# A minibinder interface on ribosomal protein uL18

Target, large ribosomal subunit protein uL18 from Pseudomonas aeruginosa: MSVKKETRLRRARKARLKMRELETVRLCVYRSSQHIYAQVIAADGGKVLASASTLDKDLREGATGNIDAAKKVGQLVAERAKAAGVTQVAFDRSGFKYHGRVKALADAAREGGLEF

Starting minibinder, 94 residues: GPDYENMSAEEIVDLIEEIMDEIKEAGRVNATRLFDAEMAQANYIDRNPDNKELTERAIDLIQELTQAGIEGDAEAAYDTLQKQRDLFEAAAAQ

Predicted starting complex, target first:
């Protein structure tokens, strides 16, 4: 396991432990080389309250691995979260650094009305 | 948490079976664990673009699993995970 991967997993574990202590609704983000994913998960973990990703048909037709696609995912997940009555979330970036596509998604989600 | 960035098909099967056991024991969905399964599969198909049949089927099942999570439907989630397990078992055999 590379040092980069070990560091990311350690950060993800620490963030998840803190969020469990707060028992709050979470905006979870994951990215791969070609795609980015966002889900809003209920505080008790029993339901997905909103989901968006570059696998969505409307987003999959264009480029999926760039900043613009991440912004669209952030906008869409925020729209869907608000439709489900959710505005306040804890951001779980799954150990990814807060920059690039992850930051673009988060910024767009905030602009869309999610608070975190 | 799970290290799904470079999982083999066999490791993905193991993860799926673990999550299926968790649902069976708890009698309910754990959406974070469904997300883990979805992302492990998504990472795998990104790394294996030549297997188009796997990719198309995996994308459909990932969306099906997400829908089960939206509904909070443990039975639907379990059934979808079984299909995902079978898919990745076949991939591991190749």
């Amino acid at each position: 396991m590379s040092v980069k991967k070990e560091t990311r997993l350690r950060r993800a574990r620490k963030a998840r432990l803190k969020m469990r202590e707060l028992e709050t609704v979470r905006l979870c983000v994951y990215r791969s080389s070609q795609h980015i994913y966002a889900q809003v998960i209920a505080a008790d973990g029993g339901k997905v309250l909103a989901s968006a990703s570059t696998l969505d048909k409307d987003l999959r037709e264009g480029a999926t691995g760039n900043i613009d696609a991440a912004k669209k995912v952030g906008q869409l997940v925020a729209e869907r979260a608000k439709a489900a009555g959710v505005t306040q979330v804890a951001f779980d970036r799954s150990g990814f650094k807060y920059h690039g596509r992850v930051k673009a998604l988060a910024d767009a989600a905030r602009e869309g009305g999610l608070e975190f | 948490g799970p290290d799904y960035e470079n999982m083999s098909a066999e490791e993905i099967v193991d993860l799926i079976e673990e999550i299926m056991d968790e649902i069976k024991e708890a009698g309910r969905v754990n959406a974070t664990r469904l997300f883990d399964a979805e992302m492990a599969q998504a990472n795998y198909i990104d790394r294996n673009p030549d297997n188009k049949e796997l990719t198309e089927r995996a994308i459909d099942l990932i969306q099906e699993l997400t829908q089960a999570g939206i509904e909070g439907d443990a039975e639907a989630a379990y059934d979808t995970l079984q299909k995902q397990r079978d898919l990745f078992e076949a991939a591991a055999a190749q």

The site is a sheet on the target that displays Arg26, Cys28, Tyr30, Tyr37, Gln39 and Ile41, bordered by loops carrying Gly45, Val48 and Leu55. Binder helix 2 lies across the sheet, helix 3 runs from target Leu55 to Val48, and the binder's N-terminal loop reaches the target's basic N-terminal segment.

All structures and binding changes here come from calculation, not experiment. Each trial mutates the working design, the best so far, and its mutations are kept only where stated.

## Helices 2 and 3 and the N-terminal loop

Trial 1, M39S/I59K/G69A, leaves predicted binding about unchanged. On binder helix 2, Ser39 gives up methionine's packing on target Tyr37 but keeps Tyr30, adding a backbone hydrogen bond. On helix 3, Lys59 still touches target Leu55, and Ala69 adds a methyl against target Val48 while preserving their backbone hydrogen bond. Small gains and losses may cancel.

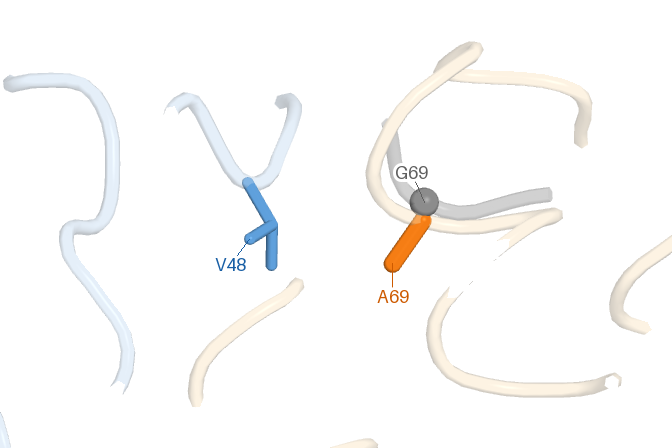
G69A beside target Val48, with the old side chain gray, the new one orange and target residues blue. Here and below, any dashes link polar atoms that lie close in one sampled model; the description keeps to bonds found in a majority of the models.

Trial 2, D36E/G69A, comes out roughly level in the prediction. The lengthened acid at binder position 36 switches its salt bridge from target Arg16 to Lys18, and binder Ala69 again meets target Val48. The binder shifts, and its Thr32 and Thr66 lose their hydrogen bonds at no evident net cost.

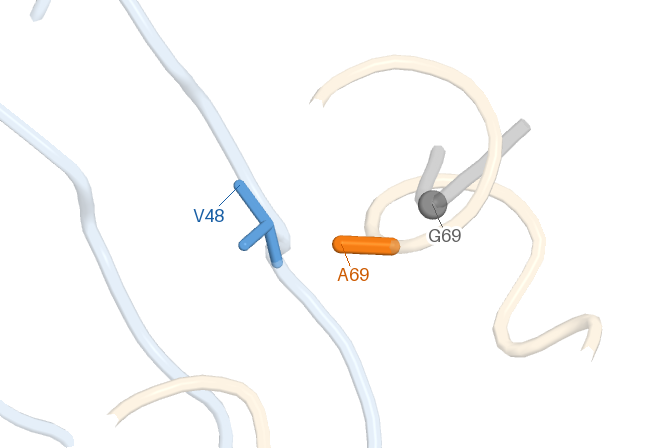
G69A and target Val48.

Trial 3, T32Q/F35T, is strongly disfavored by the calculation. Beforehand, binder Thr32 hydrogen-bonds to target Arg26, and binder Phe35 nestles among target Cys28, Tyr30, Tyr37 and Gln39. The mutant cannot be placed reliably. Threonine is probably too small to replace the ring, though Gln32 may contribute.

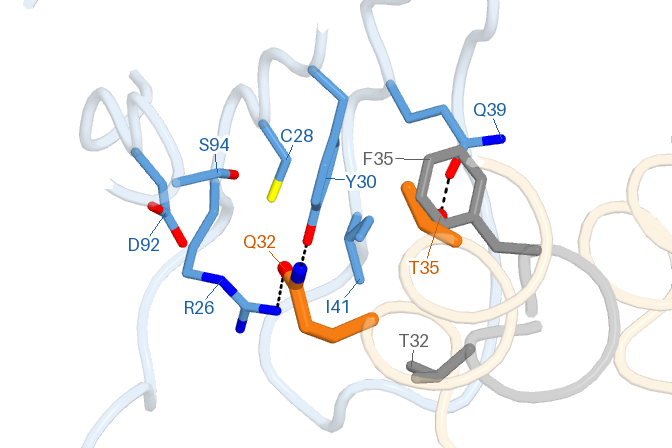
F35T and T32Q near target Arg26, Cys28, Tyr30 and Gln39.

With trial 4, D3Y/I59D/G72Q, predicted affinity is probably lower. In the binder's N-terminal loop, Tyr3 trades a salt bridge with target Lys5 for packing on Arg8, Leu9 and Ala12. Binder Asp59 pairs with target Arg60, and binder loop residue Gln72 meets target Lys47. Binder Ala31 and Phe35, however, lose target Ile41 and Tyr30 respectively, which may outweigh these peripheral gains.

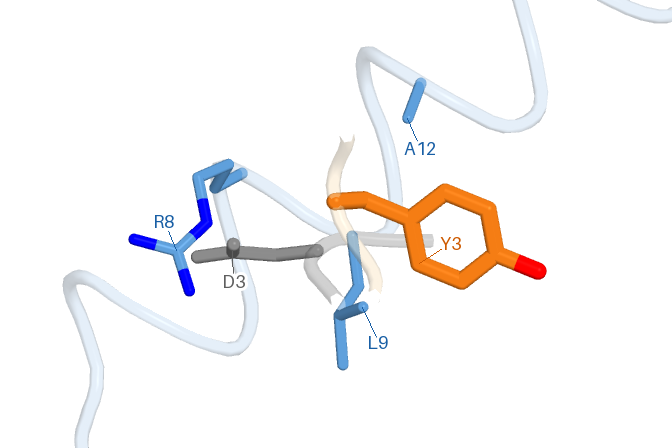
D3Y by target Arg8, Leu9 and Ala12, with the old binder laid onto the new pose.

Trial 5, M39Q/G69I/I70D, is predicted to destabilize the complex severely. No dependable arrangement emerges, so the explanation rests on the old contacts. Binder Met39 covers target Tyr30 and Tyr37, while binder Gly69 and Ile70 sit against target Val48. Isoleucine could crowd the backbone pairing at 69, and aspartate is a poor partner for valine.

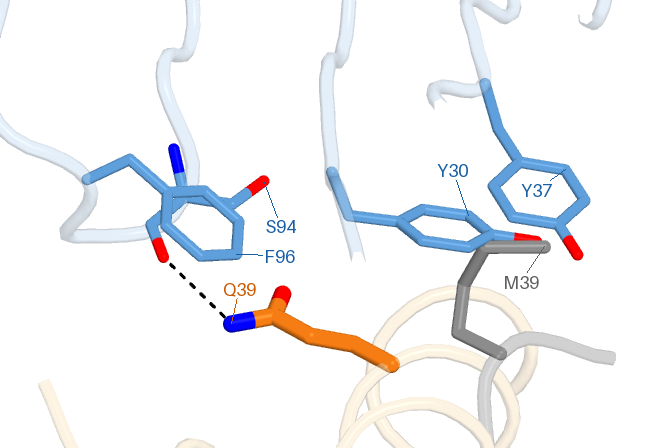
M39Q near target Tyr30, Tyr37, Ser94 and Phe96.

## The face of the sheet

Trial 6, T32Y/M39K/Q63H, improves predicted binding and becomes the working design. Binder Tyr32 replaces threonine's hydrogen bond with broad packing on target Arg26, Cys28, Ile41 and Gly45. On helix 3, His63 hydrogen-bonds to the backbone of target Leu55, which glutamine only grazed. Binder Lys39 keeps target Tyr30 but releases Tyr37. The added packing and hydrogen bond plausibly help, but no mutation is isolated.

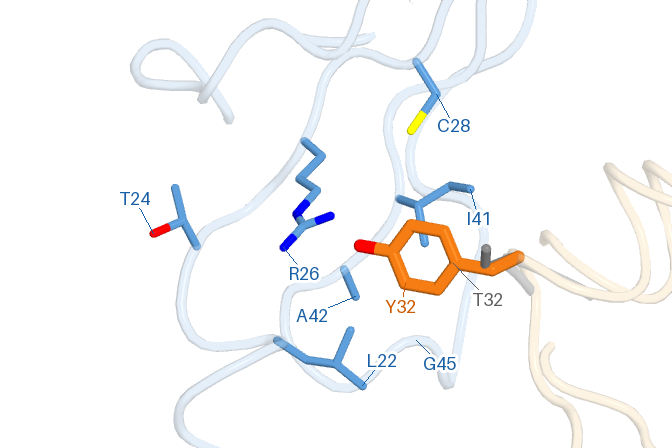
T32Y among target Arg26, Cys28, Ile41 and Gly45.

Trial 7, F35Q/T66Q/I70D, falls far behind in the prediction. The model finds no convincing placement. Binder Phe35 on the sheet and Ile70 on target Val48 both turn polar, probably removing hydrophobic support from both helices. Binder Thr66 previously only skimmed target Gln39 and Ser51.

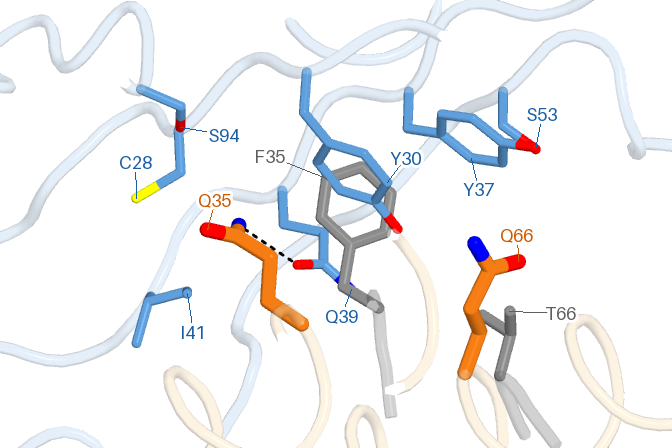
F35Q and T66Q near target Cys28, Tyr30, Tyr37 and Gln39.

In trial 8, F35Q/E56D/G72Q, predicted binding is greatly reduced. Binder Gln35 touches target Cys28 and hydrogen-bonds to Gln39 but loses both tyrosines, and the binder shifts. Its Asp56 makes no lasting contact, while its Gln72 reaches target Gly46 and Lys47. With binder Ile70 intact this time, suspicion falls more firmly on the missing ring.

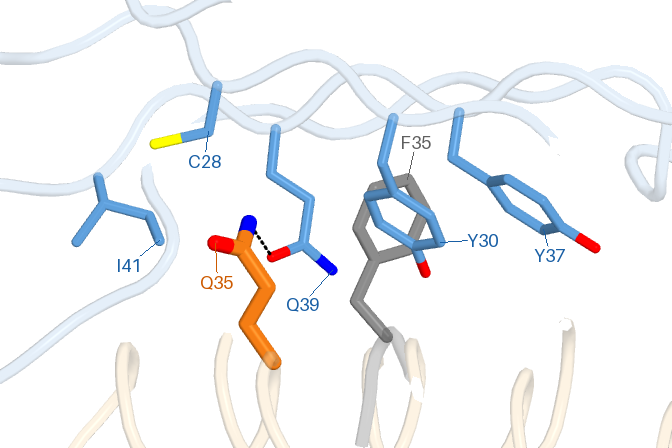
F35Q among target Cys28, Tyr30, Tyr37, Gln39 and Ile41.

## Around the target's Gly45 to Val48 loop

Trial 9, V29Q/N43V/I70Y, lowers predicted affinity. Binder Tyr70 extends from target Val48 along to Ser51, and binder loop residue Gln29 hydrogen-bonds to the backbone of target Gly46. On helix 2, Val43 still touches target Tyr30 but cannot make asparagine's hydrogen bond. That loss, or an awkward fit of the tyrosine, may offset the added contact.

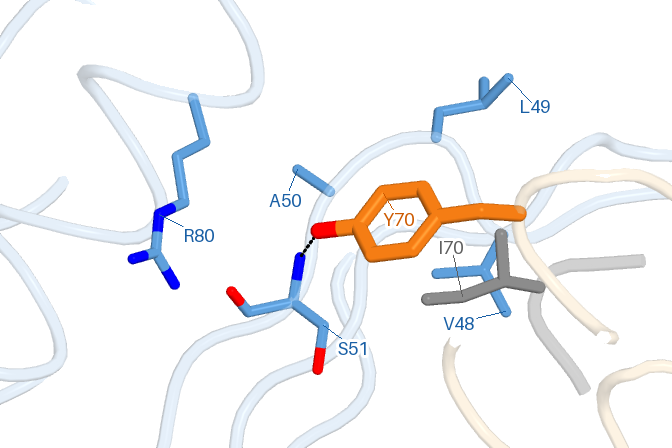
I70Y along target Val48, Leu49, Ala50 and Ser51.

Trial 10, Y4K/Y32I/G69Q, is heavily disfavored by the calculation. Binder Lys4 lets go of target Tyr30, binder Ile32 retains only target Gly45, and binder Gln69 touches target Val48 without the backbone hydrogen bond. The binder moves, perhaps because several attachment points loosen together.

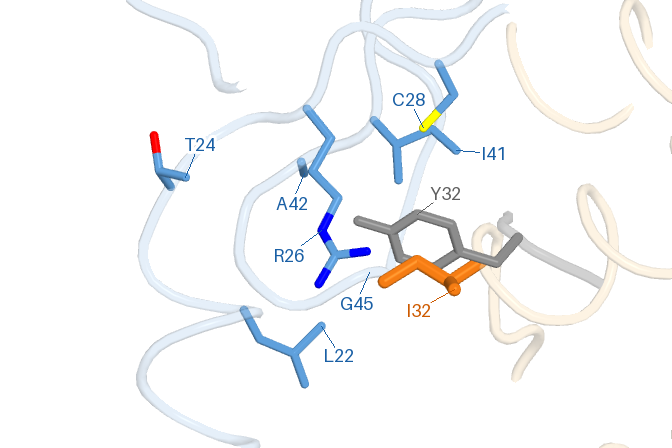
Y32I near target Arg26, Cys28, Ile41 and Gly45.

Trial 11, G69Q/I70L, is predicted to destabilize the complex. Binder Leu70 keeps target Val48 and adds Ala50, but binder Gln69 again lacks the backbone bond. A long side chain at 69 seems to obstruct the close approach of the main chains, although leucine's share is unknown.

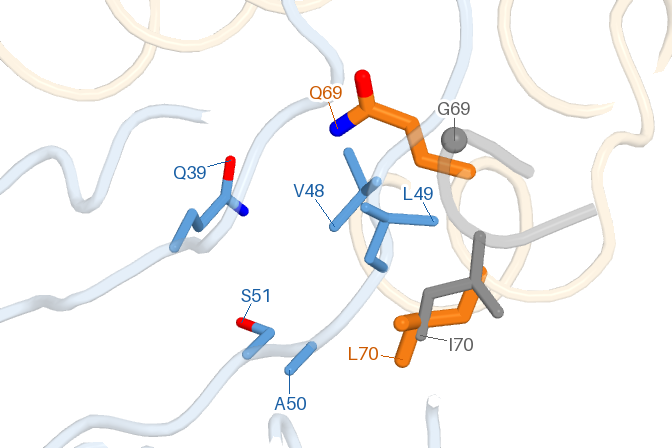
I70L and G69Q near target Gln39, Val48 and Ala50.

Trial 12, V29P/Y32D/H63Q, comes out behind in the prediction. Binder Asp32 exchanges tyrosine's packing for salt bridges with target Arg20 and Arg26. Binder Gln63 preserves the bond to target Leu55, and binder Pro29 stays marginal. Salt bridges may not repay the lost packing and the cost of stripping water from an acid, and proline could also strain its loop.

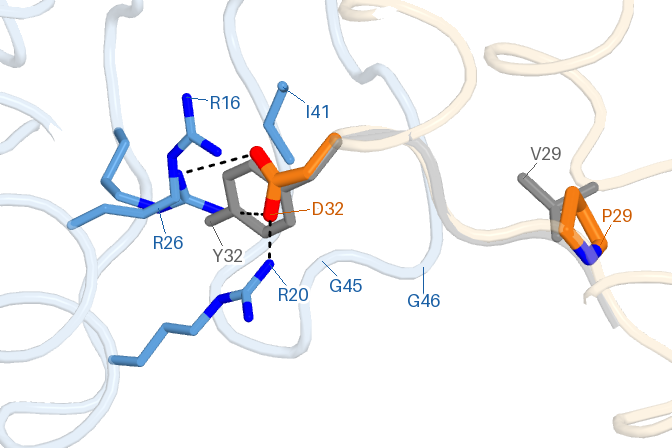
Y32D and V29P near target Arg20, Arg26 and Gly46, with the old binder laid onto the new pose.

## The sheet and its flanking loops

For trial 13, K24E/F35L/D36E, predicted affinity is much lower. Binder Leu35 retains only target Gln39 from the ring's former neighbors. Binder Glu36 gains a salt bridge to target Arg16, and Glu24 on helix 1 remains out of contact. Together with the other replacements at 35, this suggests that ring size and shape matter beyond hydrophobicity.

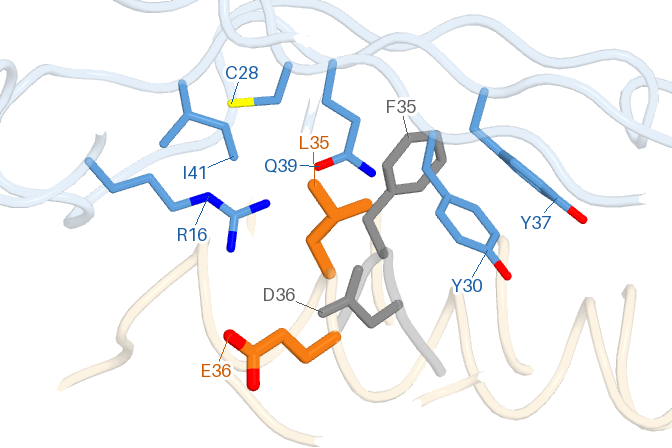
F35L and D36E near target Arg16, Cys28, Tyr30, Tyr37 and Gln39.

Trial 14, E5Y/I62M/H63W, makes little difference to predicted binding. Binder Tyr5 packs against target Tyr30 and Phe96, and binder Trp63 keeps the bond to target Leu55 while covering it and Asp56. Binder Met62 largely withdraws from that leucine, and binder Asn43 loses its bond to target Tyr30, possibly balancing the gains.

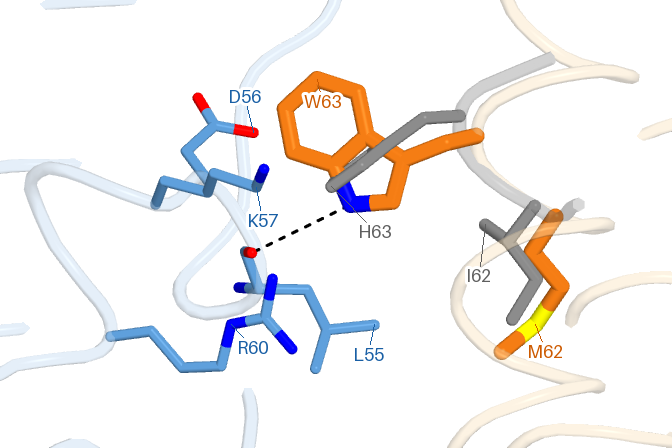
H63W and I62M by target Leu55, Asp56, Lys57 and Arg60.

Trial 15, Y32N/G69A/A77S, is slightly favored by the calculation and becomes the working design. Binder Asn32 hydrogen-bonds to target Arg26 and still touches Ile41, so a neutral amide apparently can stand in for the ring. Binder Ala69 adds packing on target Val48, and Ser77 on helix 4 has no steady partner. The small gain cannot be assigned to one mutation.

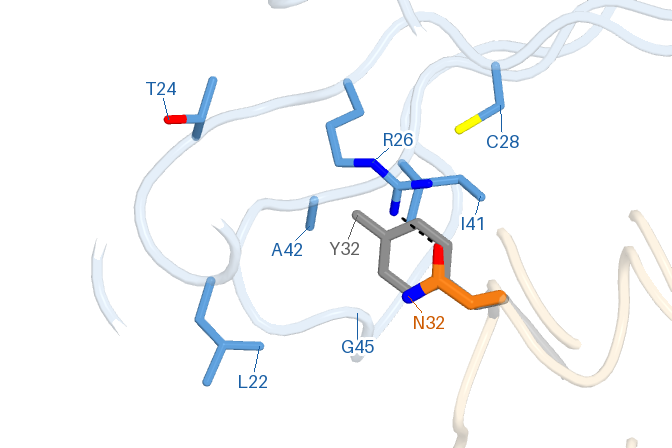
Y32N near target Arg26, Cys28, Ile41 and Gly45.

Trial 16, N30H/K39Y/I70Y, sharply reduces predicted binding. Binder Tyr39 reaches beyond target Tyr30 to Arg31 and Phe96, binder Tyr70 again spreads toward target Ser51, and binder loop residue His30 hardly engages. Meanwhile binder Asn32, Asn43 and Asp46 lose hydrogen bonds, suggesting that the bulky rings disturb the seating of helix 2.

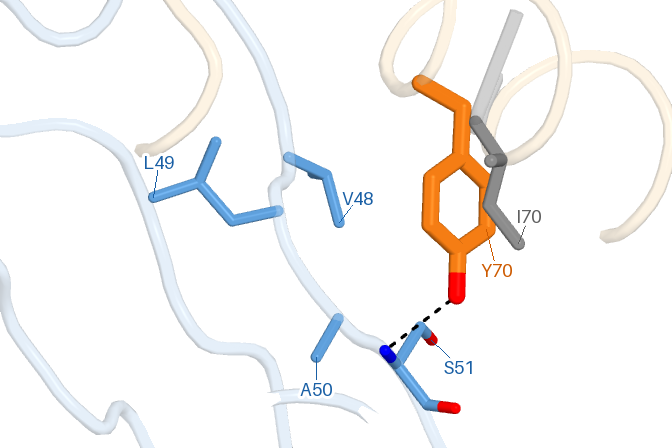
I70Y beside target Val48, Leu49, Ala50 and Ser51.

## Around target Tyr37

Trial 17, A42I/A69G, is predicted to stabilize the complex, and both mutations enter the working design. On helix 2, Ala42 touched only target Tyr37, whereas Ile42 also reaches His35 and Leu55. Binder Gly69 keeps its backbone bond, and binder Glu38 and Ile62 gain contacts with target Tyr37. Filling space at 42 is the likelier cause, since earlier trials with G69A changed little.

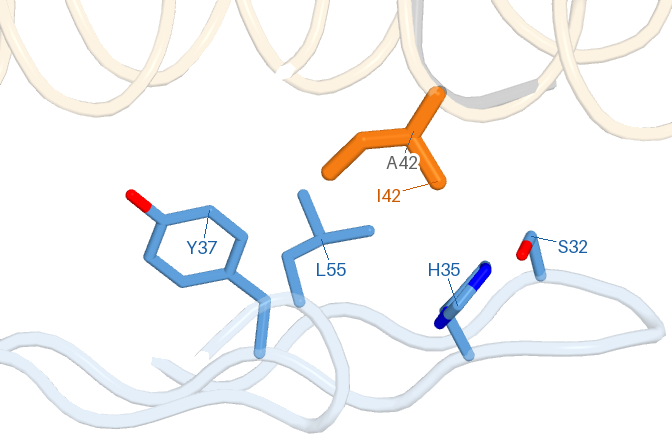
A42I among target Ser32, His35, Tyr37 and Leu55.

After trial 18, E38H/I70K, predicted binding is essentially unchanged, and the working design stays. On helix 2, His38 keeps the hydrogen bond to target Tyr37 but drops the one to Gln39. Binder Lys70 still rests on target Val48, presumably through its hydrocarbon stem, which aspartate cannot match.

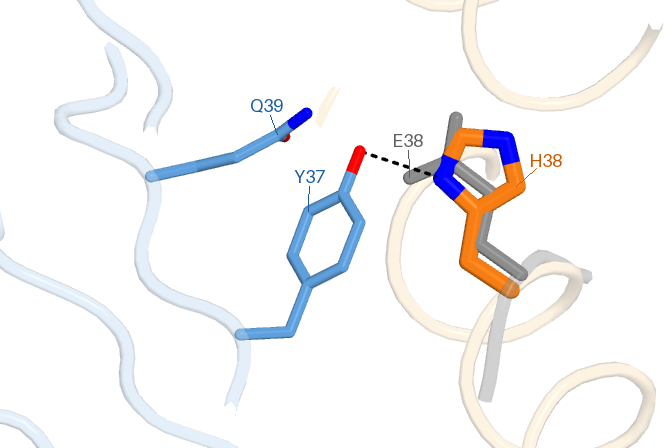
E38H beside target Tyr37 and Gln39.

## What this target wants from a binder

The best design is the one from trial 17. It differs from the start by T32N/M39K/A42I/Q63H/A77S and comes out far ahead of it in the prediction.

Its sequence: GPDYENMSAEEIVDLIEEIMDEIKEAGRVNANRLFDAEKAQINYIDRNPDNKELTERAIDLIHELTQAGIEGDAEASYDTLQKQRDLFEAAAAQ

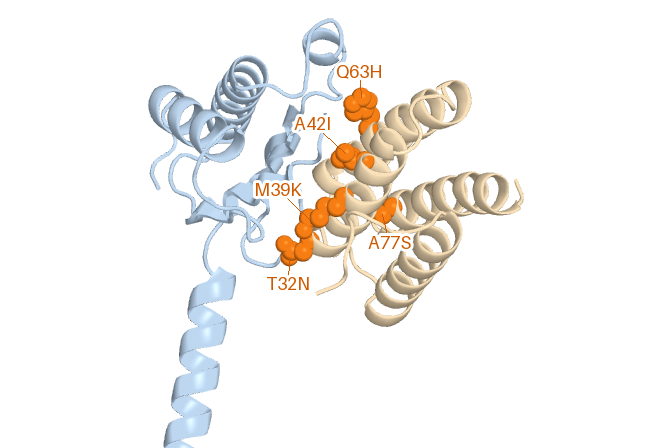
The whole final complex, target pale blue and binder pale orange, with side chains that differ from the start as orange spheres.

The predictions favor a helix 2 with phenylalanine at 35 on the target's sheet and a branched hydrophobic residue, isoleucine, at 42 between target His35, Tyr37 and Leu55. Polar binder residues surround these: Asn32 bonds to target Arg26, Glu38 to target Tyr37 and Gln39, Asn43 to target Tyr30, and Asp46 to the target's Ser32 to Gln34 loop. Tyrosine also serves at binder position 32, and position 39 accepts methionine, serine or lysine.

On helix 3, they favor glycine or alanine at 69 for backbone pairing with target Val48, and isoleucine at 70, where lysine is also tolerated. Binder Ile59, Ile62 and His63 hold target Leu55.

Because the mutations come in groups, the cautions are inferences. The predictions argue against replacing binder Phe35, going beyond alanine at 69, and placing aspartate or tyrosine at 70. Extra peripheral contacts do not appear to compensate for disturbing the central packing.